# Nanobody mutations against a copper amine oxidase-like N-terminal domain-containing protein

The target, from Sporotomaculum syntrophicum: MLFSNIRVVVDGALLLDTDEPFLLNGRVYVPLRTVAEALDKEVAWQDNLVLIGSGKQGLLLPYLAPPSVHGVNWRVGESQVNGTVYEQGFHVVGMKGWKEADMTFNVGQKYIKEISGSIALDDGNKENVQPVKVKIMLDKEIIWQGTLKSGQKPIPITIKPAVKSRQIIVQMDNLAETRIDFIGFKAKY

The starting nanobody, numbered sequentially along its chain: EVQLVESGGGTVQPGGSLRLSCEVSGTLRNVNRYGWDRQAPGKQRELVATIKLDGKPGYADSVKGRFAISRDKDKNTVYLEMNNLKPEDTAVYYCDVARANYVRGQQYYSWGQGTQVTVSS

Predicted starting complex, target first:
């Protein structure tokens, strides 16, 4: 670490009362919390994640716990539904030859206050995809289920679990190679 | 990195059985699940069986009831028991591992060199 009287300026104001920035391998390292707070963003630490911004908004499910899957691929990213782009969420795409597909988030014995977001078929699907049946479970309890059809608006989902859960499970039938978007799908805890 | 070495392939008659093995070594962080894929000449690669870290298996429709995936955690080895084999099961079989990248929010795969399974009379 090399200390060279490095100073931080945030939106034109000199940052005071912070740990001194340093150089390491040609890179500048700065105190994260102080800089983020000067930008009016909260900083939190959870499960080896540094969270910048409102912690009250929750974590996208794959960031809470990476899912184990059968019969699907998944990715965090934006989606498009009926021409509207949604910048945050994750999606799944079914694999050919798998009638049953699932996605399991192993959250341990966490008390989850809320799971919320919306679910939809992505605009990138073919026009006449078959309806897809979806169940969302906490452990063995079904907490939401529905059928997704082409052209539907995103379906809002809000779940407030009463007890601690070990797993959040998404079961999907008749998925084929269809893409499902989990728009802004987050857990607060 | 992860290394995957398949073995146990061969030629059998229709109705026969084979057991494939996959020895897994190297860095095993963020493993999502293990699996077996296959690719027949002129066909696209297809996923045929998966096993989660807790031992729960999953199967493609075409092999359900005939194939059984299992894992020996102590030997770090994944098995595929194939029974009642049919000519359409002829393919190169690949062991795979799926891992999560938390920073990029996506799943990525590694797989081995494959082992040939031939079902013919």
């Amino acid at each position: 670490m090399l200390f060279s009287n490095i100073r931080v300026v945030v939106d034109g104001a000199l940052l005071l009362d912070t740990d001194e920035p340093f150089l390491l391998n040609g890179r500048v390292y700065v105190p994260l919390r102080t800089v983020a707070e000067a930008l009016d963003k909260e900083v939190a630490w959870q499960d080896n994640l540094v969270l910048i911004g409102s912690g009250k908004q929750g974590l996208l499910l794959p960031y809470l716990a990476p899912p184990s899957v059968h019969g699907v691929n998944w990715r965090v990213g934006e989606s498009q539904v009926n021409g509207t782009v949604y910048e945050q969420g994750f999606h799944v795409v079914g694999m050919k030859g798998w009638k049953e597909a699932d996605m399991t988030f192993n959250v341990g014995q966490k008390y989850i206050k809320e799971i919320s977001g919306s679910i939809a078929l992505d605009d990138g699907n073919k026009e006449n995809v078959q309806p897809v049946k979806v169940k969302i479970m906490l452990d063995k309890e079904i907490i939401w289920q529905g059928t997704l059809k082409s052209g539907q608006k995103p379906i809002p989902i809000t779940i407030k679990p009463a007890v601690k859960s070990r797993q959040i499970i998404v079961q999907m039938d008749n998925l084929a190679e269809t893409r499902i978007d989990f728009i802004g799908f987050k857990a607060k805890y | 990195e992860v290394q995957l070495v398949e073995s146990g392939g061969g030629t059998v008659q229709p109705g026969g059985s084979l057991r494939l093995s996959c020895e897994v070594s190297g860095t095993l962080r963020n493993v999502n699940r293990y699996g077996w894929d296959r690719q027949a000449p002129g066909k696209q690669r297809e996923l045929v069986a998966t096993i989660k870290l807790d031992g729960k298996p999953g199967y493609a429709d075409s092999v359900k009831g005939r194939f059984a995936i299992s894992r020996d955690k102590d030997k770090n080895t994944v098995y595929l028991e194939m029974n009642n084999l049919k000519p359409e099961d002829t393919a190169v079989y690949y062991c795979d591992v799926a891992r999560a990248n938390y920073v990029r929010g996506q799943q990525y795969y590694s797989w081995g060199q494959g082992t040939q399974v031939t079902v013919s009379s």

All structures and binding effects here are computed estimates, not measurements.

## Lysine 56 to arginine, tyrosine 59 to glutamate

Problem: How does the nanobody fare with Arg56 and Glu59 in CDR2?

Solution: It scores far below the parent sequence, here the starting design, and has no reliable pose. Lys56 only grazes the target's His70 and Gln167, and Tyr59 its Trp98. Such faint contacts do not explain the drop.

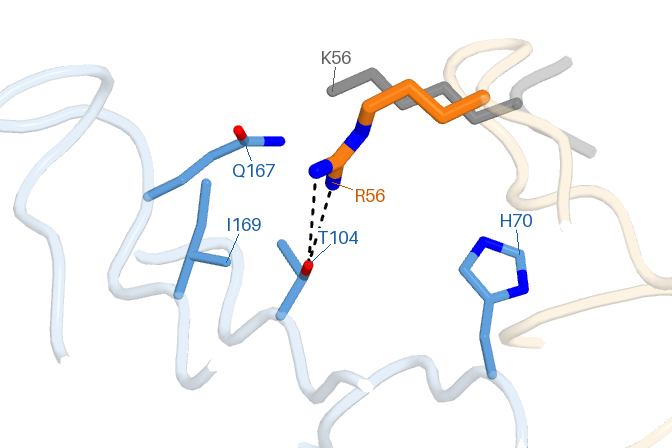
Lysine 56 to arginine near His70 and Gln167, with the old side chain gray, the new one orange and target residues blue. Here and below, any dashes link polar atoms that lie close in one sampled model; the text follows the consensus of the predictions, so the two can differ.

## Glycine 58 to threonine, glycine 105 to serine

Problem: What follows from placing Thr58 in CDR2 and Ser105 in CDR3?

Solution: Predicted binding is much weaker, with no settled pose. Gly58 brushes the target's His70 and Trp98, while Gly105 hydrogen-bonds backbone to backbone with its Val76. Either site may need glycine's small size or flexibility.

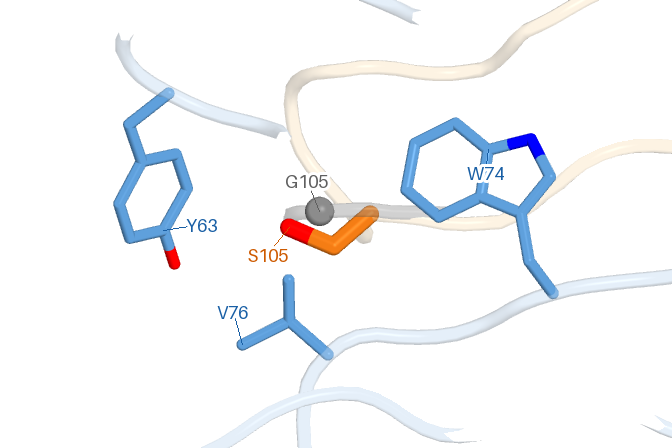
Glycine 105 to serine beside the target's Trp74 and Val76.

## Glycine 58 to asparagine, tyrosine 109 to aspartate

Problem: What do Asn58 in CDR2 and Asp109 in CDR3 do?

Solution: The variant scores well below the parent sequence and cannot be placed confidently. Tyr109 rests against the target's Asn73 and hydrogen-bonds to it, and aspartate may be too short to do the same. Crowding at position 58 could also contribute.

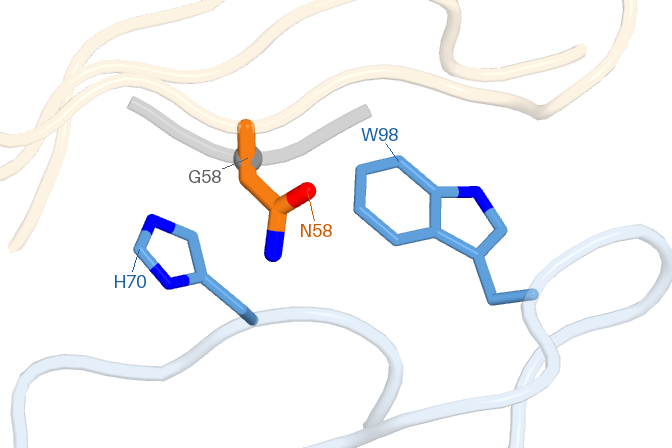
Glycine 58 to asparagine near the target's His70 and Trp98.

## Threonine 50 to leucine

Problem: How does Leu50 in CDR2 compare on its own?

Solution: It is predicted to bind far more weakly, and its pose is uncertain. Thr50 hydrogen-bonds to the target's His70 and lies against Trp98. Leucine is larger and lacks a hydroxyl, suggesting that this spot needs a compact polar side chain.

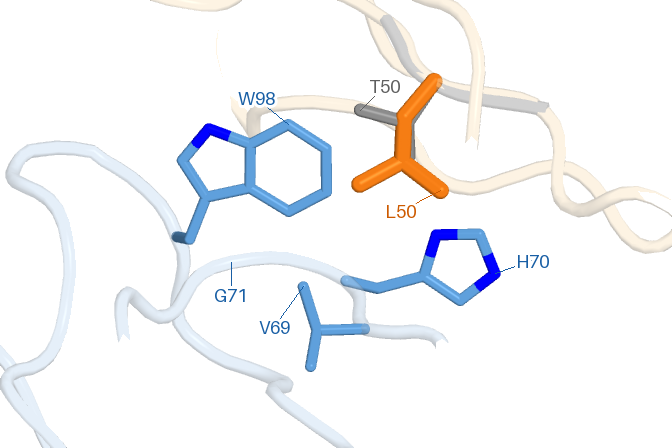
Threonine 50 to leucine, overlaid on the parent's pose near the target's His70 and Trp98.

## Threonine 50 to methionine, lysine 52 to isoleucine

Problem: What happens with Met50 and Ile52 in CDR2?

Solution: The pair scores far lower, without a dependable pose. Lys52 lies along the target's Ser68, Val69 and His70, forming a salt bridge with Asp102 and a hydrogen bond with Thr104. Isoleucine can make neither bond, and methionine lacks the hydroxyl of Thr50, so both may do harm.

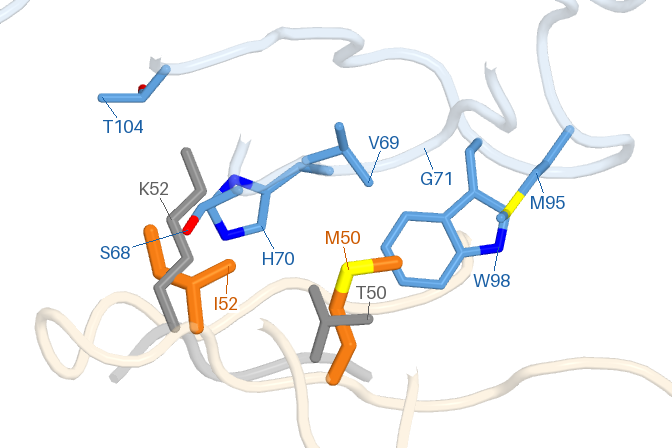
Threonine 50 to methionine and lysine 52 to isoleucine near the target's His70, Trp98 and Thr104.

## Asparagine 101 to aspartate

Problem: What is the effect of Asp101 in CDR3?

Solution: The design is predicted to bind more tightly and becomes the parent sequence. Neither residue touches the target consistently, so contacts offer no explanation. The added negative charge might influence the loop's shape.

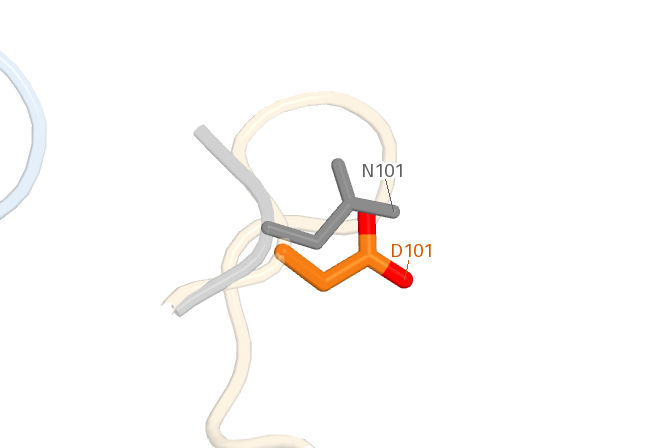
Asparagine 101 to aspartate, with no target residue close enough to draw.

## Valine 103 to leucine, glutamine 106 to glutamate

Problem: How do Leu103 and Glu106 in CDR3 perform?

Solution: They score above the parent sequence, and both are carried forward. Gln106 lies against the target's Arg75 and hydrogen-bonds to it. The similarly shaped Glu106 keeps that packing and forms a salt bridge. Elsewhere, the nanobody's Asp61 regains a hydrogen bond to the target's Lys99 backbone. Position 103 makes no lasting contact before or after, so the charge pairing is a plausible cause, though it is not tested alone.

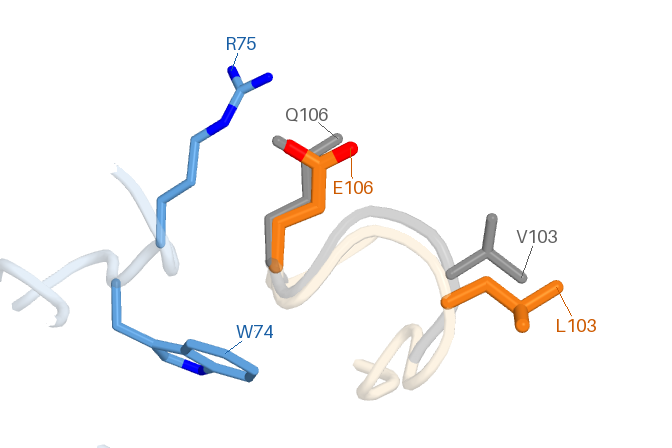
Valine 103 to leucine and glutamine 106 to glutamate, with the target's Trp74 and Arg75.

## Glycine 58 to serine, glycine 105 to tyrosine

Problem: What comes of Ser58 in CDR2 with Tyr105 in CDR3?

Solution: Much weaker binding is predicted, and no clear pose emerges. As before, a side chain at 58 may crowd the target's His70 and Trp98, or one at 105 may disturb the backbone bond to Val76. Neither glycine is changed alone, so their roles cannot be separated.

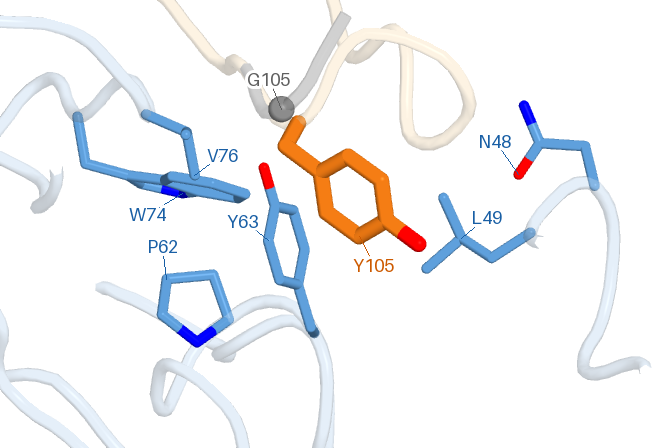
Glycine 105 to tyrosine near the target's Tyr63, Trp74 and Val76.

## Tyrosine 102 to valine

Problem: How does Val102 in CDR3 compare?

Solution: It scores about level with the parent sequence and is not kept. Tyr102 sits against the target's Leu49 and Pro66, and valine touches both, along with Tyr63. This hydrophobic patch apparently does not require an aromatic ring.

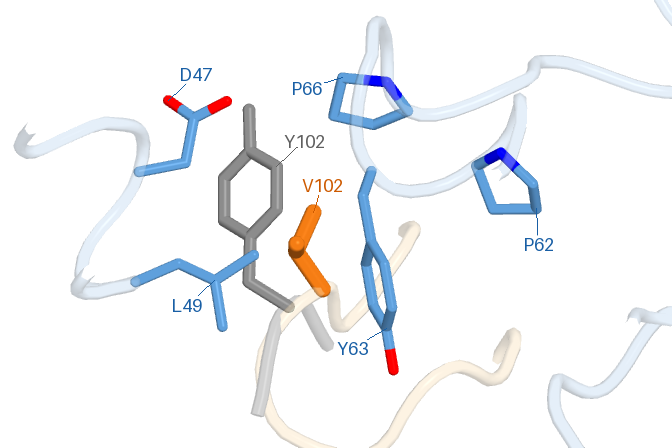
Tyrosine 102 to valine beside the target's Leu49, Tyr63 and Pro66.

## Tyrosine 59 to proline, tyrosine 109 to tryptophan

Problem: What do Pro59 in CDR2 and Trp109 in CDR3 bring?

Solution: The design falls far below the parent sequence and lacks a trustworthy pose. Tryptophan may not reproduce the hydrogen bond and fit of Tyr109 at the target's Asn73. Tyr59 only skims Trp98, but proline could distort the nanobody's backbone there.

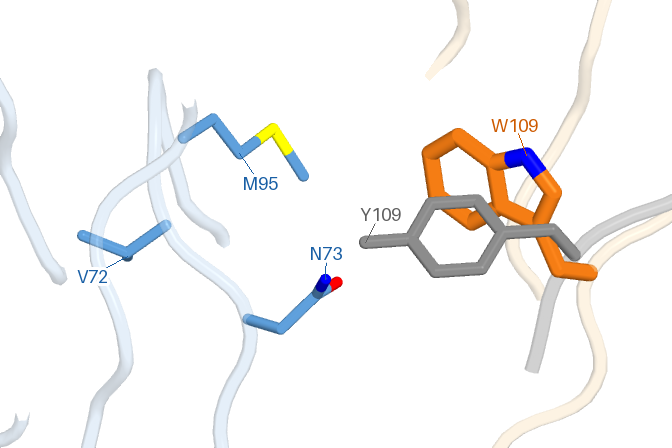
Tyrosine 109 to tryptophan, overlaid on the parent's pose near the target's Val72, Asn73 and Met95.

## Lysine 52 to glutamine, lysine 56 to proline

Problem: How does CDR2 respond to Gln52 and Pro56?

Solution: The variant is predicted to bind far more weakly. Gln52 still reaches the target's Ser68, His70 and Thr104 and adds a hydrogen bond to His70, but loses the Asp102 salt bridge and Val69 contact. Pro56 preserves the backbone bond to His70 that Lys56 makes in the parent sequence.

Elsewhere, the nanobody's Asn32 gains a backbone bond to Ser68, while its Ala100 and Tyr109 stop packing against Trp74 and Asn73, respectively. New neutral bonds seemingly cannot replace the salt bridge, although proline may share the blame.

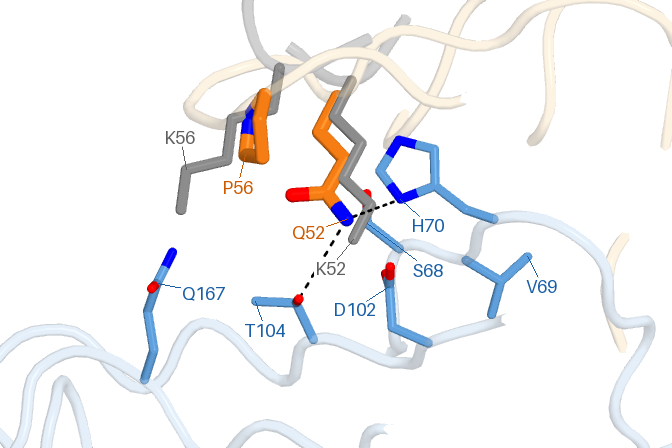
Lysine 52 to glutamine and lysine 56 to proline near the target's His70, Asp102 and Thr104.

## Threonine 50 to asparagine, glutamine 107 to tryptophan

Problem: What results from Asn50 in CDR2 with Trp107 in CDR3?

Solution: The pair scores much lower, leaving the pose unresolved. Gln107 lies against the target's Trp74 and hydrogen-bonds to it, an arrangement a bulky ring may upset. Asparagine is polar, but may not match the geometry of Thr50 at His70.

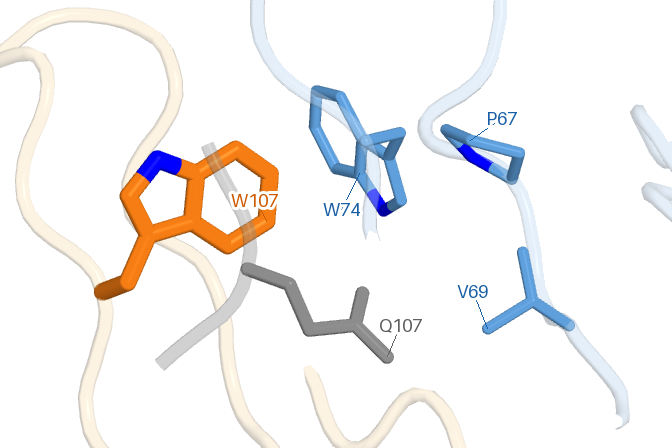
Glutamine 107 to tryptophan, overlaid on the parent's pose near the target's Pro67, Val69 and Trp74.

## Threonine 50 to tyrosine, tyrosine 102 to tryptophan

Problem: How do Tyr50 in CDR2 and Trp102 in CDR3 fare?

Solution: Predicted binding weakens sharply, with no convincing pose. Tyrosine carries its hydroxyl much farther out than threonine and may not fit by the target's His70 and Trp98. Whether Trp102 suits Leu49 and Pro66 remains open.

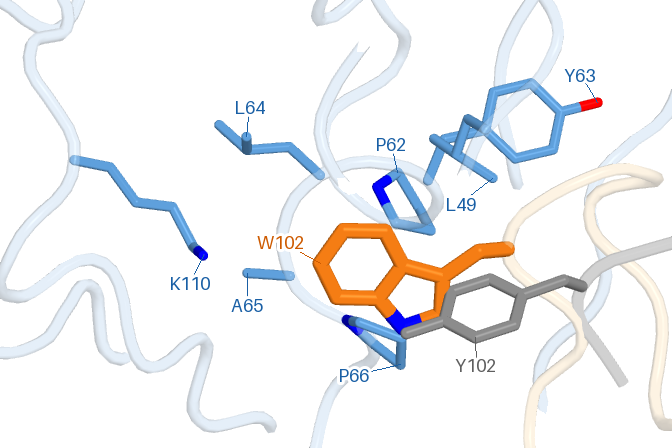
Tyrosine 102 to tryptophan near the target's Leu49, Tyr63 and Pro66.

## Lysine 56 to serine, tyrosine 102 to valine

Problem: What happens when Ser56 in CDR2 accompanies Val102 in CDR3?

Solution: This design scores above the parent sequence and replaces it. Ser56 retains the backbone bond to the target's His70 and adds a side-chain hydrogen bond to it. Val102 covers Leu49 and Pro66 as tyrosine does. Since valine alone makes little difference, the gain probably comes from serine, whose short side chain holds a hydroxyl close to the histidine.

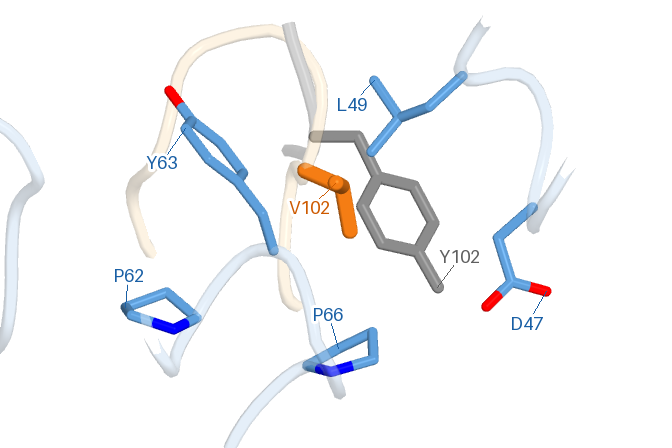
Tyrosine 102 to valine near the target's Leu49 and Pro66.

## Threonine 50 to tryptophan, glutamate 106 to phenylalanine

Problem: What is the effect of Trp50 in CDR2 with Phe106 in CDR3?

Solution: The variant is predicted to bind much more weakly and has no well-defined pose. It gives up the Thr50 hydroxyl at the target's His70 and the Glu106 charge at Arg75. Either loss, or the added bulk, could be responsible.

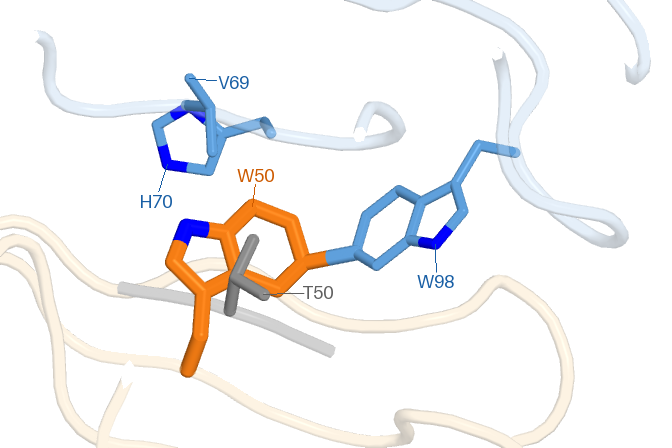
Threonine 50 to tryptophan near the target's Val69, His70 and Trp98.

## What this target wants from a binder

The best design carries Ser56, Asp101, Val102, Leu103 and Glu106: EVQLVESGGGTVQPGGSLRLSCEVSGTLRNVNRYGWDRQAPGKQRELVATIKLDGSPGYADSVKGRFAISRDKDKNTVYLEMNNLKPEDTAVYYCDVARADVLRGEQYYSWGQGTQVTVSS

It scores far above the starting nanobody, and its interface is predicted with confidence.

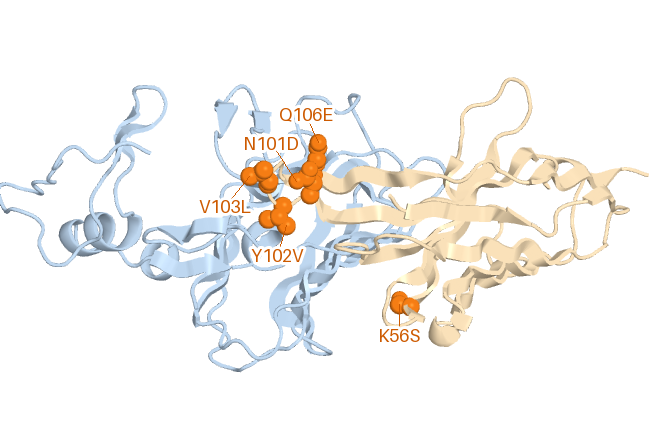
The final complex, with the target pale blue, the nanobody pale orange and mutated side chains as orange spheres.

In CDR2, the predictions favor small hydroxyl-bearing residues, Thr50 and Ser56, at the target's His70, and positively charged Lys52 opposite its Asp102. In CDR3, they favor acidic Glu106 at Arg75, valine or tyrosine at 102 against Leu49 and Pro66, and retaining the hydrogen bonds of Gln107 to Trp74 and Tyr109 to Asn73. Asp101 helps for reasons the contacts do not reveal.

Positions that are never varied complete the modelled interface. The nanobody's Asn32 meets the target's Pro67 and Ser68, and Ala100 meets Pro66 and Trp74. In the framework, Leu47 and Ala60 rest on Trp98, Asp61 bonds to the backbone of Gly97 and Lys99, and Lys64 pairs with Glu100.

The predictions argue against larger residues at 50. They also discourage neutralizing Lys52 or replacing Gly58, Tyr59, Gly105, Gln107 or Tyr109, though that evidence comes only from paired mutations.